Designing an antibody Fv against a bacterial DUF5069 domain-containing protein

The target, a DUF5069 domain-containing protein: MATTYPKSPKEEIKGIMYFPRMLDKIRLHARGELHEDYHKNLGAARTADSACCNFLRVDYAELVERVKQSGSDEEILEWCFEKGRRPNEGDLMIWNGFVSKLGWRDFATPILREAKQKLGIKEPPPTKARPGKWKKRAE

The starting Fv: VH: QVQLVQSGAEVKKPGSSVKVSCKASGYTFSSFPISWVRQAPGQGLEWIGGINHDFDTTNYNAKFQGRVTITVDKSTTTAYMELSSLRSEDTAVYFCARHSIDTPNWYFDVWGQGTTVTVSS VL: DIQMTQSPSSLSASVGDRVTITCKASQSISDLLAWYQQKPGKAPKFLIYAADTLQSGVPDRFSGSGSGTDFTLTISSLQPEDFATYFCQQYLRPLRTFGQGTKLEIK

This is the structural model for those sequences.
């Protein structure tokens, strides 16, 4: 069977990096077209998939079922906003910073933590149905 | 198949530089960061640094900061590591290694065959 | 920096033996530990991630366990191709560190 690689993590929709790649992996996997390199990290704890779902406060398994019902990336993202939450501009800055630095730094740098304190920016509270390991921000 | 093929052995004098190449094939090069790891004779493994070329970000072990430069050429799917101001203790086998994908906590799932660099007068 | 310490540094065993190699981290790394096998003159080969999860294609005689600071690699019945050096690696912190290796030799 022919397999392929998903979209770049740099692709974004409504300012959210990585989300198009996460959906592309779900669609490719459902069709048997996702390269095997990606299989072990689909929605798994301590992955970018679980981080993205925690950021939007949605459950990965529910997201997979929603993607299987077809729809554009935008339609599915609006579903995520309804089920979970809508990020503000500060949230997007932090999330996109995390994606661009994946694996190079701890979850937040001292400079970003200090800026968040000075600006009064707070991380959104966790909602139900998150992948378990992200609820404490331990890495 | 996924492969990382490295350039051949190098013999260098102290104070010079070496540039090792790592040609990737069989996967989407831009999606997987690359690290460099070395092994001195009879010694363990030591991480040198890495590059996430999709985002043009690098990170180096502080031990090598200022002497090492890691780059890529996306058109040839080749990563490079250049180590300058060579000393005899830089004699080692240098490996490139591909990161596990889509995780902030990565390990190395594919390794190159290694490049022996010998530094002697 | 997280220091990784392996023991023993070497051991001798016969085909069919069960062996256990340990790896200790200087601070908790949860289960973020990988194991590699390296034969002389060859690159490391990836075996285990998340302390206990075998990479596809790794024989069932290999197993890993542990969490926090204490980890083990077990080979239940040694085969001739298993004589190699084994390394653990933590991947919690960006500065990736390895154990010094355990050389497994034929008796």
């Amino acid at each position: 069977m022919a397999t392929t690689y998903p979209k770049s993590p740099k692709e974004e929709i409504k300012g959210i990096m990585y989300f198009p790649r996460m959906l592309d992996k779900i669609r490719l996997h459902a069709r048997g077209e996702l390269h095997e390199d990606y299989h072990k990290n689909l929605g798994a704890a301590r992955t970018a998939d679980s981080a993205c779902c925690n950021f939007l406060r949605v459950d990965y398994a529910e997201l997979v079922e929603r993607v299987k019902q077809s729809g554009s990336d935008e339609e599915i993202l609006e579903w995520c906003f309804e089920k979970g939450r809508r990020p503000n501009e500060g949230d997007l800055m932090i999330w996109n910073g995390f994606v661009s630095k994946l694996g190079w730094r701890d979850f937040a740098t001292p400079i970003l933590r200090e800026a968040k304190q000075k600006l009064g920016i707070k991380e959104p509270p966790p909602t139900k149905a998150r992948p378990g390991k992200w609820k404490k921000r331990a890495e | 198949q996924v492969q990382l093929v490295q350039s051949g052995a190098e013999v260098k004098k102290p104070g010079s530089s070496v540039k090792v190449s790592c040609k990737a094939s069989g996967y989407t090069f831009s999606s997987f960061p690359i690290s460099w790891v070395r092994q001195a004779p009879g010694q363990g493994l030591e991480w040198i640094g890495g590059i996430n070329h999709d985002f043009d970000t690098t990170n180096y072990n502080a031990k090598f900061q200022g002497r090492v430069t890691i780059t890529v050429d996306k058109s040839t799917t080749t990563a490079y590591m250049e180590l300058s101001s060579l000393r005899s203790e830089d004699t080692a086998v240098y490996f490139c290694a591909r990161h596990s994908i889509d995780t902030p906590n990565w390990y190395f799932d594919v390794w190159g065959q290694g490049t022996t660099v010998t530094v002697s007068s | 920096d997280i220091q990784m310490t392996q023991s023993p540094s070497s051991l001798s065993a016969s085909v069919g033996d069960r062996v256990t190699i340990t790896c200790k981290a200087s601070q908790s790394i949860s289960d973020l530990l990988a194991w590699y096998q390296q034969k002389p003159g060859k690159a490391p080969k990836f075996l285990i991630y998340a302390a206990d999860t075998l990479q596809s294609g790794v024989p069932d005689r290999f197993s890993g366990s542990g969490s926090g600071t204490d980890f083990t690699l077990t080979i239940s019945s040694l085969q001739p191709e298993d004589f190699a050096t084994y390394f653990c690696q933590q991947y919690l912190r960006p500065l990736r560190t390895f154990g010094q290796g355990t050389k497994l030799e034929i008796k």

The site combines target loops (Tyr5, Ser8 to Lys10, Lys40 to Thr47, Leu102 to Phe107) with helical residues such as Arg21, Lys25, Tyr38 and Val99. Binder residues are marked VH or VL, and all others belong to the target. Numbering is sequential along each chain.

The structures and binding effects here are a model's predictions, presumably reasonable but never measured. Each trial is compared with the template, the best design so far.

1. Problem: What happens with glutamate in place of VH Asp54 and histidine in place of VH Trp106? Solution: Predicted binding is improved, and both mutations enter the template. Glutamate preserves the hydrogen bond to target Ser8. Histidine still rests on Gly103 but gives up tryptophan's hydrogen bond to that backbone and its packing against Trp104. The Fv shifts, and VL Arg96 now bonds to the Gly103 backbone instead. This rearrangement may explain the gain, but neither mutation can be credited alone.

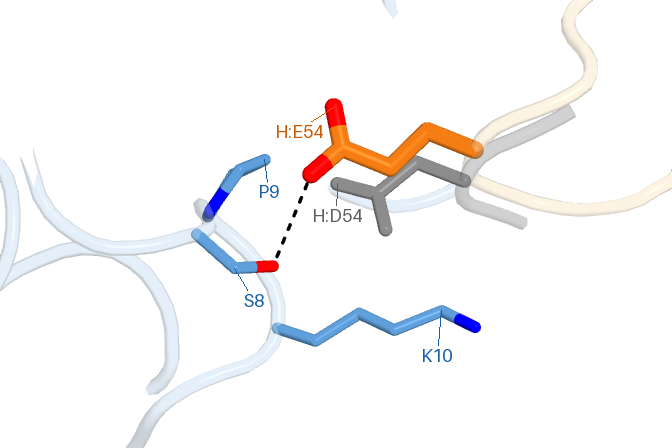
Glutamate in place of VH Asp54 beside target Ser8, Pro9 and Lys10, with the old side chain gray, the new one orange and target residues blue. Throughout, dashed lines are the polar contacts of just the one model drawn; the text goes by what most predictions agree on, which may be fewer bonds.

2. Problem: What about glycine in place of VH Asn52 and methionine in place of VH Asn105? Solution: Computed binding goes down, so the template stands. Glycine loses asparagine's packing against target Trp104, while methionine, like its predecessor, only grazes the target. VH Phe55 also loses contact with Pro9 and Lys10. A looser CDR-H2 is plausible, though either mutation could be responsible.

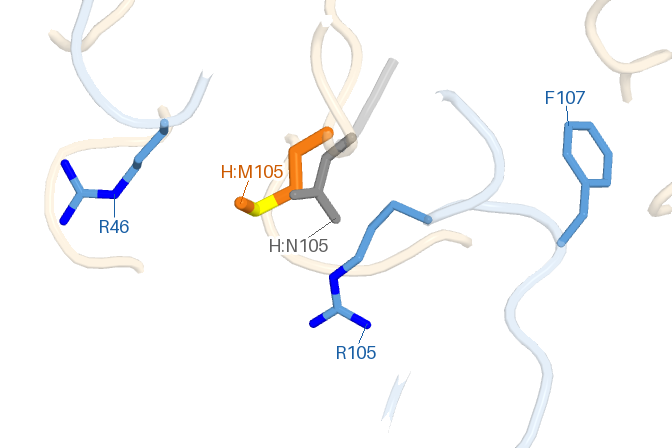
Methionine in place of VH Asn105, near target Arg46, Arg105 and Phe107.

3. Problem: How does the Fv fare with lysine in place of VH Asn52 and serine in place of VH Thr103? Solution: It underperforms in silico, and the pair is dropped. Lysine stays against target Trp104 and adds hydrogen bonds to the backbones of Val99, Ser100 and Leu102. However, serine loses threonine's packing on Thr47, and VH Phe55 leaves Val99. Lost packing, or the cost of burying a charge, may outweigh the new bonds.

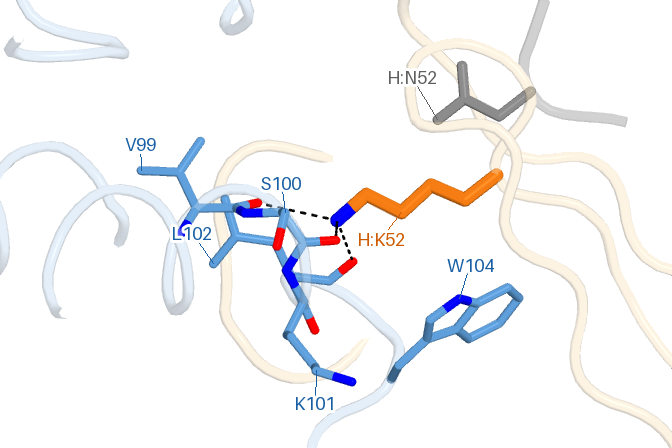
Lysine in place of VH Asn52, near target Val99, Ser100, Leu102 and Trp104.

4. Problem: What does phenylalanine do in place of VH Pro104? Solution: Predicted binding is essentially unchanged, and proline stays. The ring keeps proline's contacts with target Thr47 and Phe98 and also reaches Arg46, Ala51 and Phe107, while VH Thr103 comes off Thr47. The wider contact perhaps only offsets that loss and the loss of proline's rigidity.

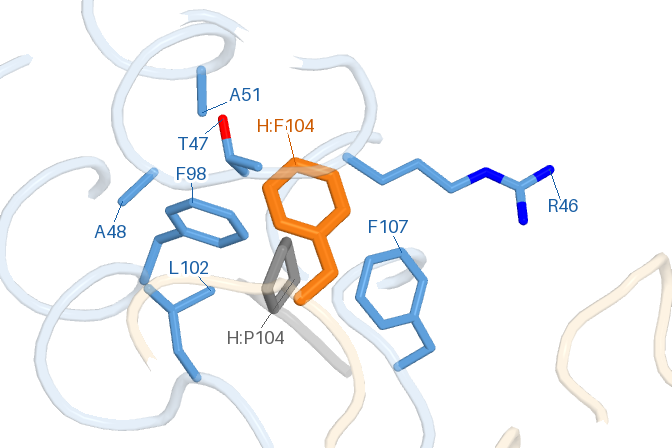
Phenylalanine in place of VH Pro104, among target Arg46, Thr47, Ala51, Phe98 and Phe107.

5. Problem: What follows from valine in place of VH Glu54? Solution: The result is a predicted loss, so glutamate remains. Valine lies against target Lys10 and retains the backbone hydrogen bond there, but loses the Ser8 bond and the Pro9 contact. Aspartate and glutamate both bond to Ser8, suggesting that this position needs a polar partner for its hydroxyl.

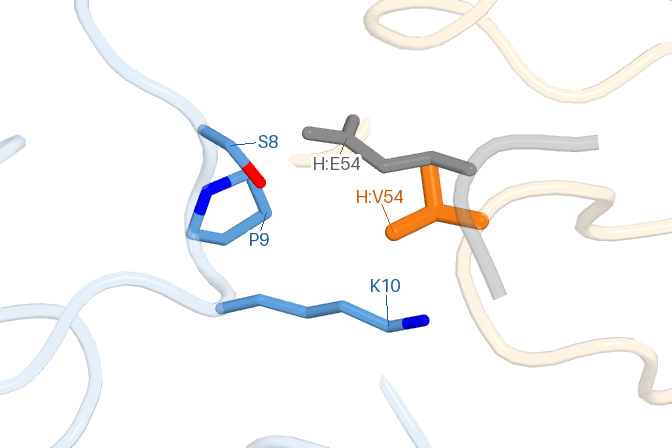
Valine in place of VH Glu54, beside target Ser8, Pro9 and Lys10.

6. Problem: And proline in place of VH Phe55? Solution: Predicted binding is sharply reduced, and the mutation is discarded. Phenylalanine covers a largely nonpolar patch formed by target Pro9, Lys10, Met17, Val99 and Ser100. The variant cannot be placed reliably, so its contacts are unknown. Proline probably leaves the patch uncovered and may also distort the loop.

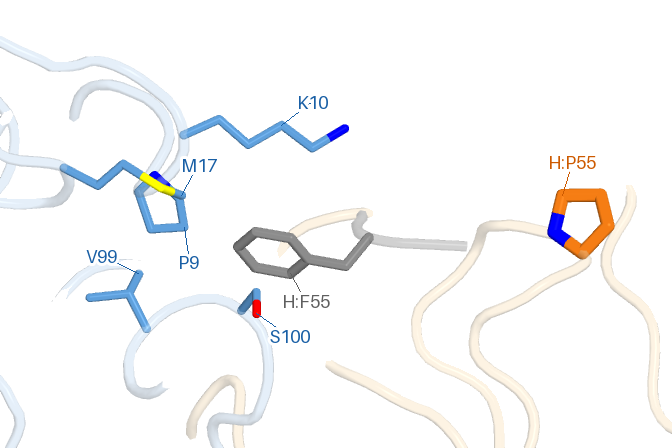
Proline in place of VH Phe55, overlaid on the template's pose near target Pro9, Met17 and Val99.

7. Problem: What comes of serine in place of VH Phe55 and aspartate in place of VL Ser30? Solution: Computed binding goes down steeply, and neither is kept. In the template, VL Ser30 hydrogen-bonds to target Arg46, but the variant has no trustworthy pose for comparison. A small, polar serine seems a poor substitute for the phenyl ring, although the two mutations' effects cannot be separated.

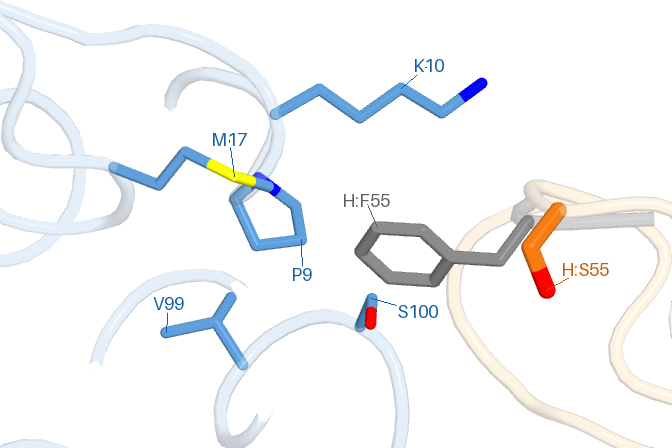
Serine in place of VH Phe55, overlaid on the template's pose near target Pro9, Met17 and Val99.

8. Problem: How about valine in place of VH Ser31 and tyrosine in place of VH Phe55? Solution: This brings a large predicted loss, and the template holds. The binding geometry is again uncertain. VH Ser31 only brushes target Tyr38 in the template. Tyrosine's hydroxyl may fit poorly around Met17 and Val99, but valine could also contribute.

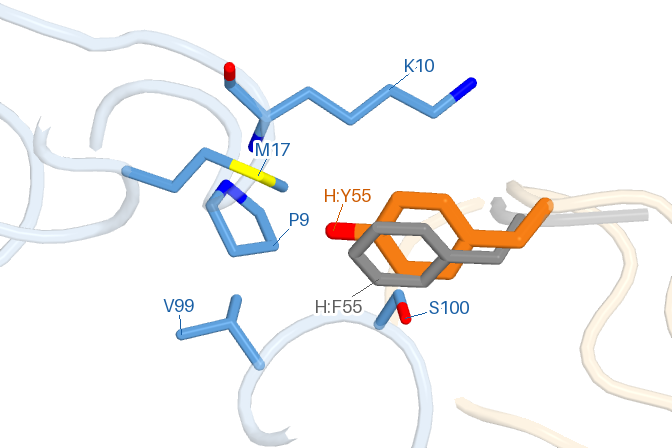
Tyrosine in place of VH Phe55, overlaid on the template's pose near target Pro9, Met17 and Val99.

9. Problem: What is the effect of isoleucine in place of VL Pro94? Solution: It outperforms the template in silico and is carried forward. Isoleucine keeps the packing against target Trp104 and Asp106, gives up Arg105, and makes a backbone hydrogen bond to Asp106. Proline has no backbone NH, so the gain may come from supplying that donor together with a side chain bulky enough to hold it in position.

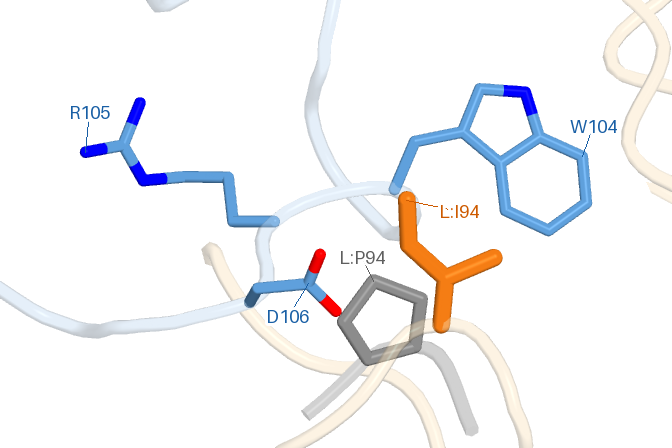
Isoleucine in place of VL Pro94, beside target Trp104, Arg105 and Asp106.

10. Problem: What happens with valine in place of VH Pro33? Solution: Predicted binding is greatly reduced, so proline is retained. Proline has no consistent contact with the target, whereas valine presses on Gly103 and Trp104. The Fv moves, bringing VH Ser31 to Arg21 and Tyr38 but pulling VH Asn52 from Trp104 and VH Glu54 from Pro9. Proline may matter by shaping the surface its neighbors present.

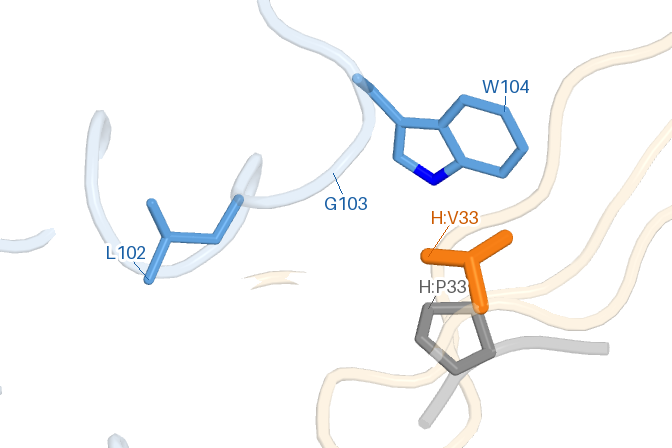
Valine in place of VH Pro33, near target Leu102, Gly103 and Trp104.

11. Problem: How does proline perform in place of VH His106? Solution: It underperforms in silico, and histidine stays. Both residues touch target Gly103, so the differences lie elsewhere. VH Pro104 gains contact with Arg105, while VH Asp102 loses Tyr38 and VH Thr103 loses Thr47. Proline's restricted backbone may reshape CDR-H3 unfavorably.

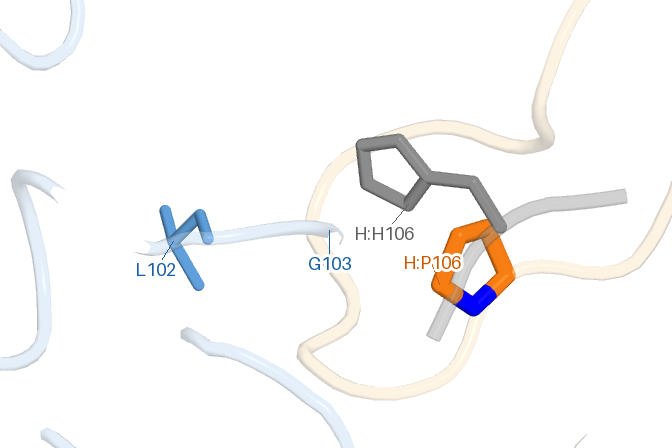
Proline in place of VH His106, beside target Leu102 and Gly103.

12. Problem: What does aspartate do in place of VH Ser31? Solution: Computed binding goes up, and the mutation joins the template. Serine scarcely reaches target Arg21 and Tyr38, whereas aspartate forms a salt bridge with the arginine and a hydrogen bond with the tyrosine. These well-matched polar contacts apparently outweigh some lost packing, including that of VH Phe32 on Tyr5.

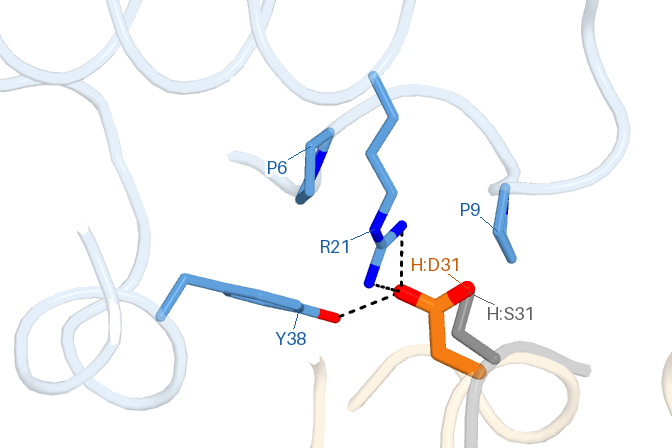
Aspartate in place of VH Ser31, near target Pro6, Pro9, Arg21 and Tyr38.

13. Problem: What about glycine in place of VL Ile94? Solution: Predicted binding is reduced, and isoleucine is kept. Glycine loses the packing on target Trp104 and Asp106 as well as the backbone hydrogen bond. Since glycine also has an NH, the donor alone seems insufficient without a side chain to anchor it.

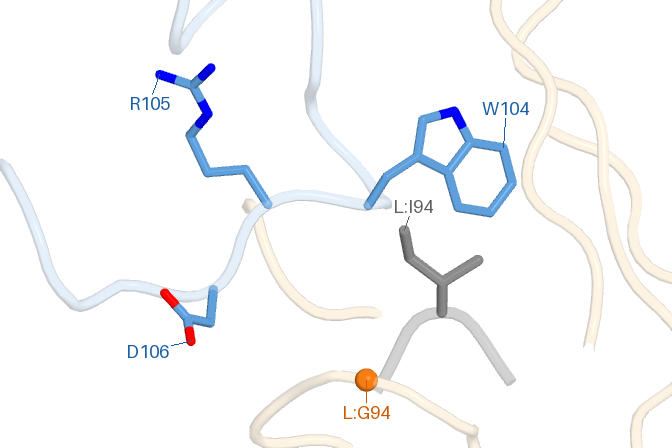
Glycine in place of VL Ile94, beside target Trp104, Arg105 and Asp106.

14. Problem: What follows from asparagine in place of VH Thr28? Solution: There is a predicted gain, and the template takes the mutation. Both residues lie against target Tyr5. Elsewhere, VH Asp31 gains packing on Tyr38, while VH Asp102 loses its hydrogen bond to Tyr18. These contacts do not clearly explain the improvement.

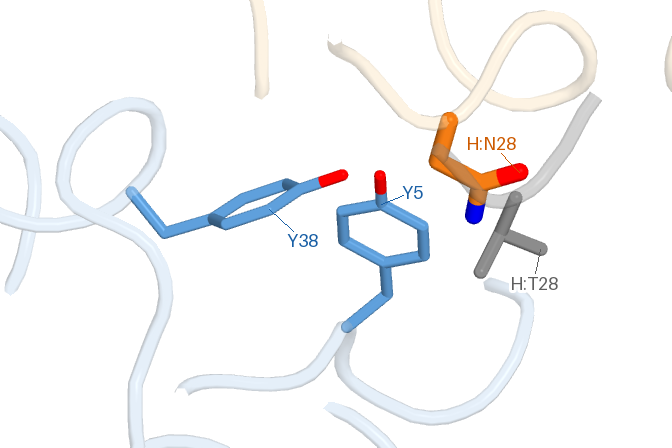
Asparagine in place of VH Thr28, near target Tyr5 and Tyr38.

The best design comes from trial 14 and far outperforms the starting Fv in silico. It carries VH Asn28, VH Asp31, VH Glu54, VH His106 and VL Ile94.

Its sequence: VH: QVQLVQSGAEVKKPGSSVKVSCKASGYNFSDFPISWVRQAPGQGLEWIGGINHEFDTTNYNAKFQGRVTITVDKSTTTAYMELSSLRSEDTAVYFCARHSIDTPNHYFDVWGQGTTVTVSS VL: DIQMTQSPSSLSASVGDRVTITCKASQSISDLLAWYQQKPGKAPKFLIYAADTLQSGVPDRFSGSGSGTDFTLTISSLQPEDFATYFCQQYLRILRTFGQGTKLEIK

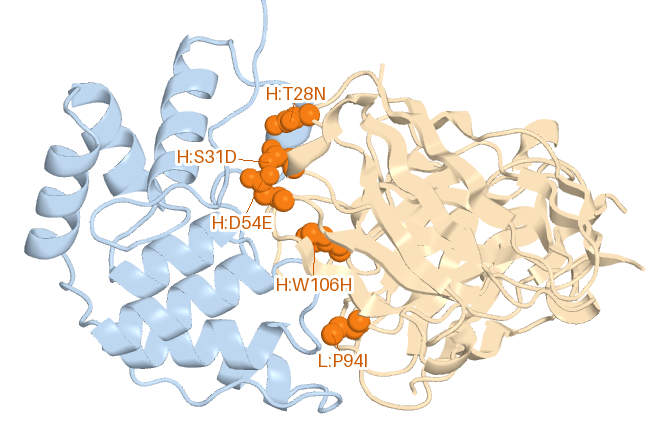
The final complex, with the target pale blue, the binder pale orange and side chains that differ from the start as orange spheres.

What, then, does this target want from a binder? The predictions favor phenylalanine at VH 55, over the patch around target Met17 and Val99, and a bulky nonpolar residue with a backbone NH at VL 94, against Trp104 and Asp106. They favor acidic side chains at VH 31, facing Arg21 and Tyr38, and at VH 54, facing Ser8. VH Glu54 and VH His106 improve on the starting residues as a pair, and asparagine is preferred at VH 28 for unclear reasons.

The modelled interface also includes salt bridges from VH Asp102 to target Arg21 and Lys25, from VH Arg98 to Asp37, and from VL Asp31 to Arg46, although no trial mutates these positions.

The predictions weigh most heavily against replacing VH Phe55 or putting valine at VH 33. They also disfavor valine at VH 54, proline at VH 106, glycine at VL 94, and both pairs of mutations that replace VH Asn52. Added contacts alone do not ensure a predicted gain, particularly when they displace existing ones.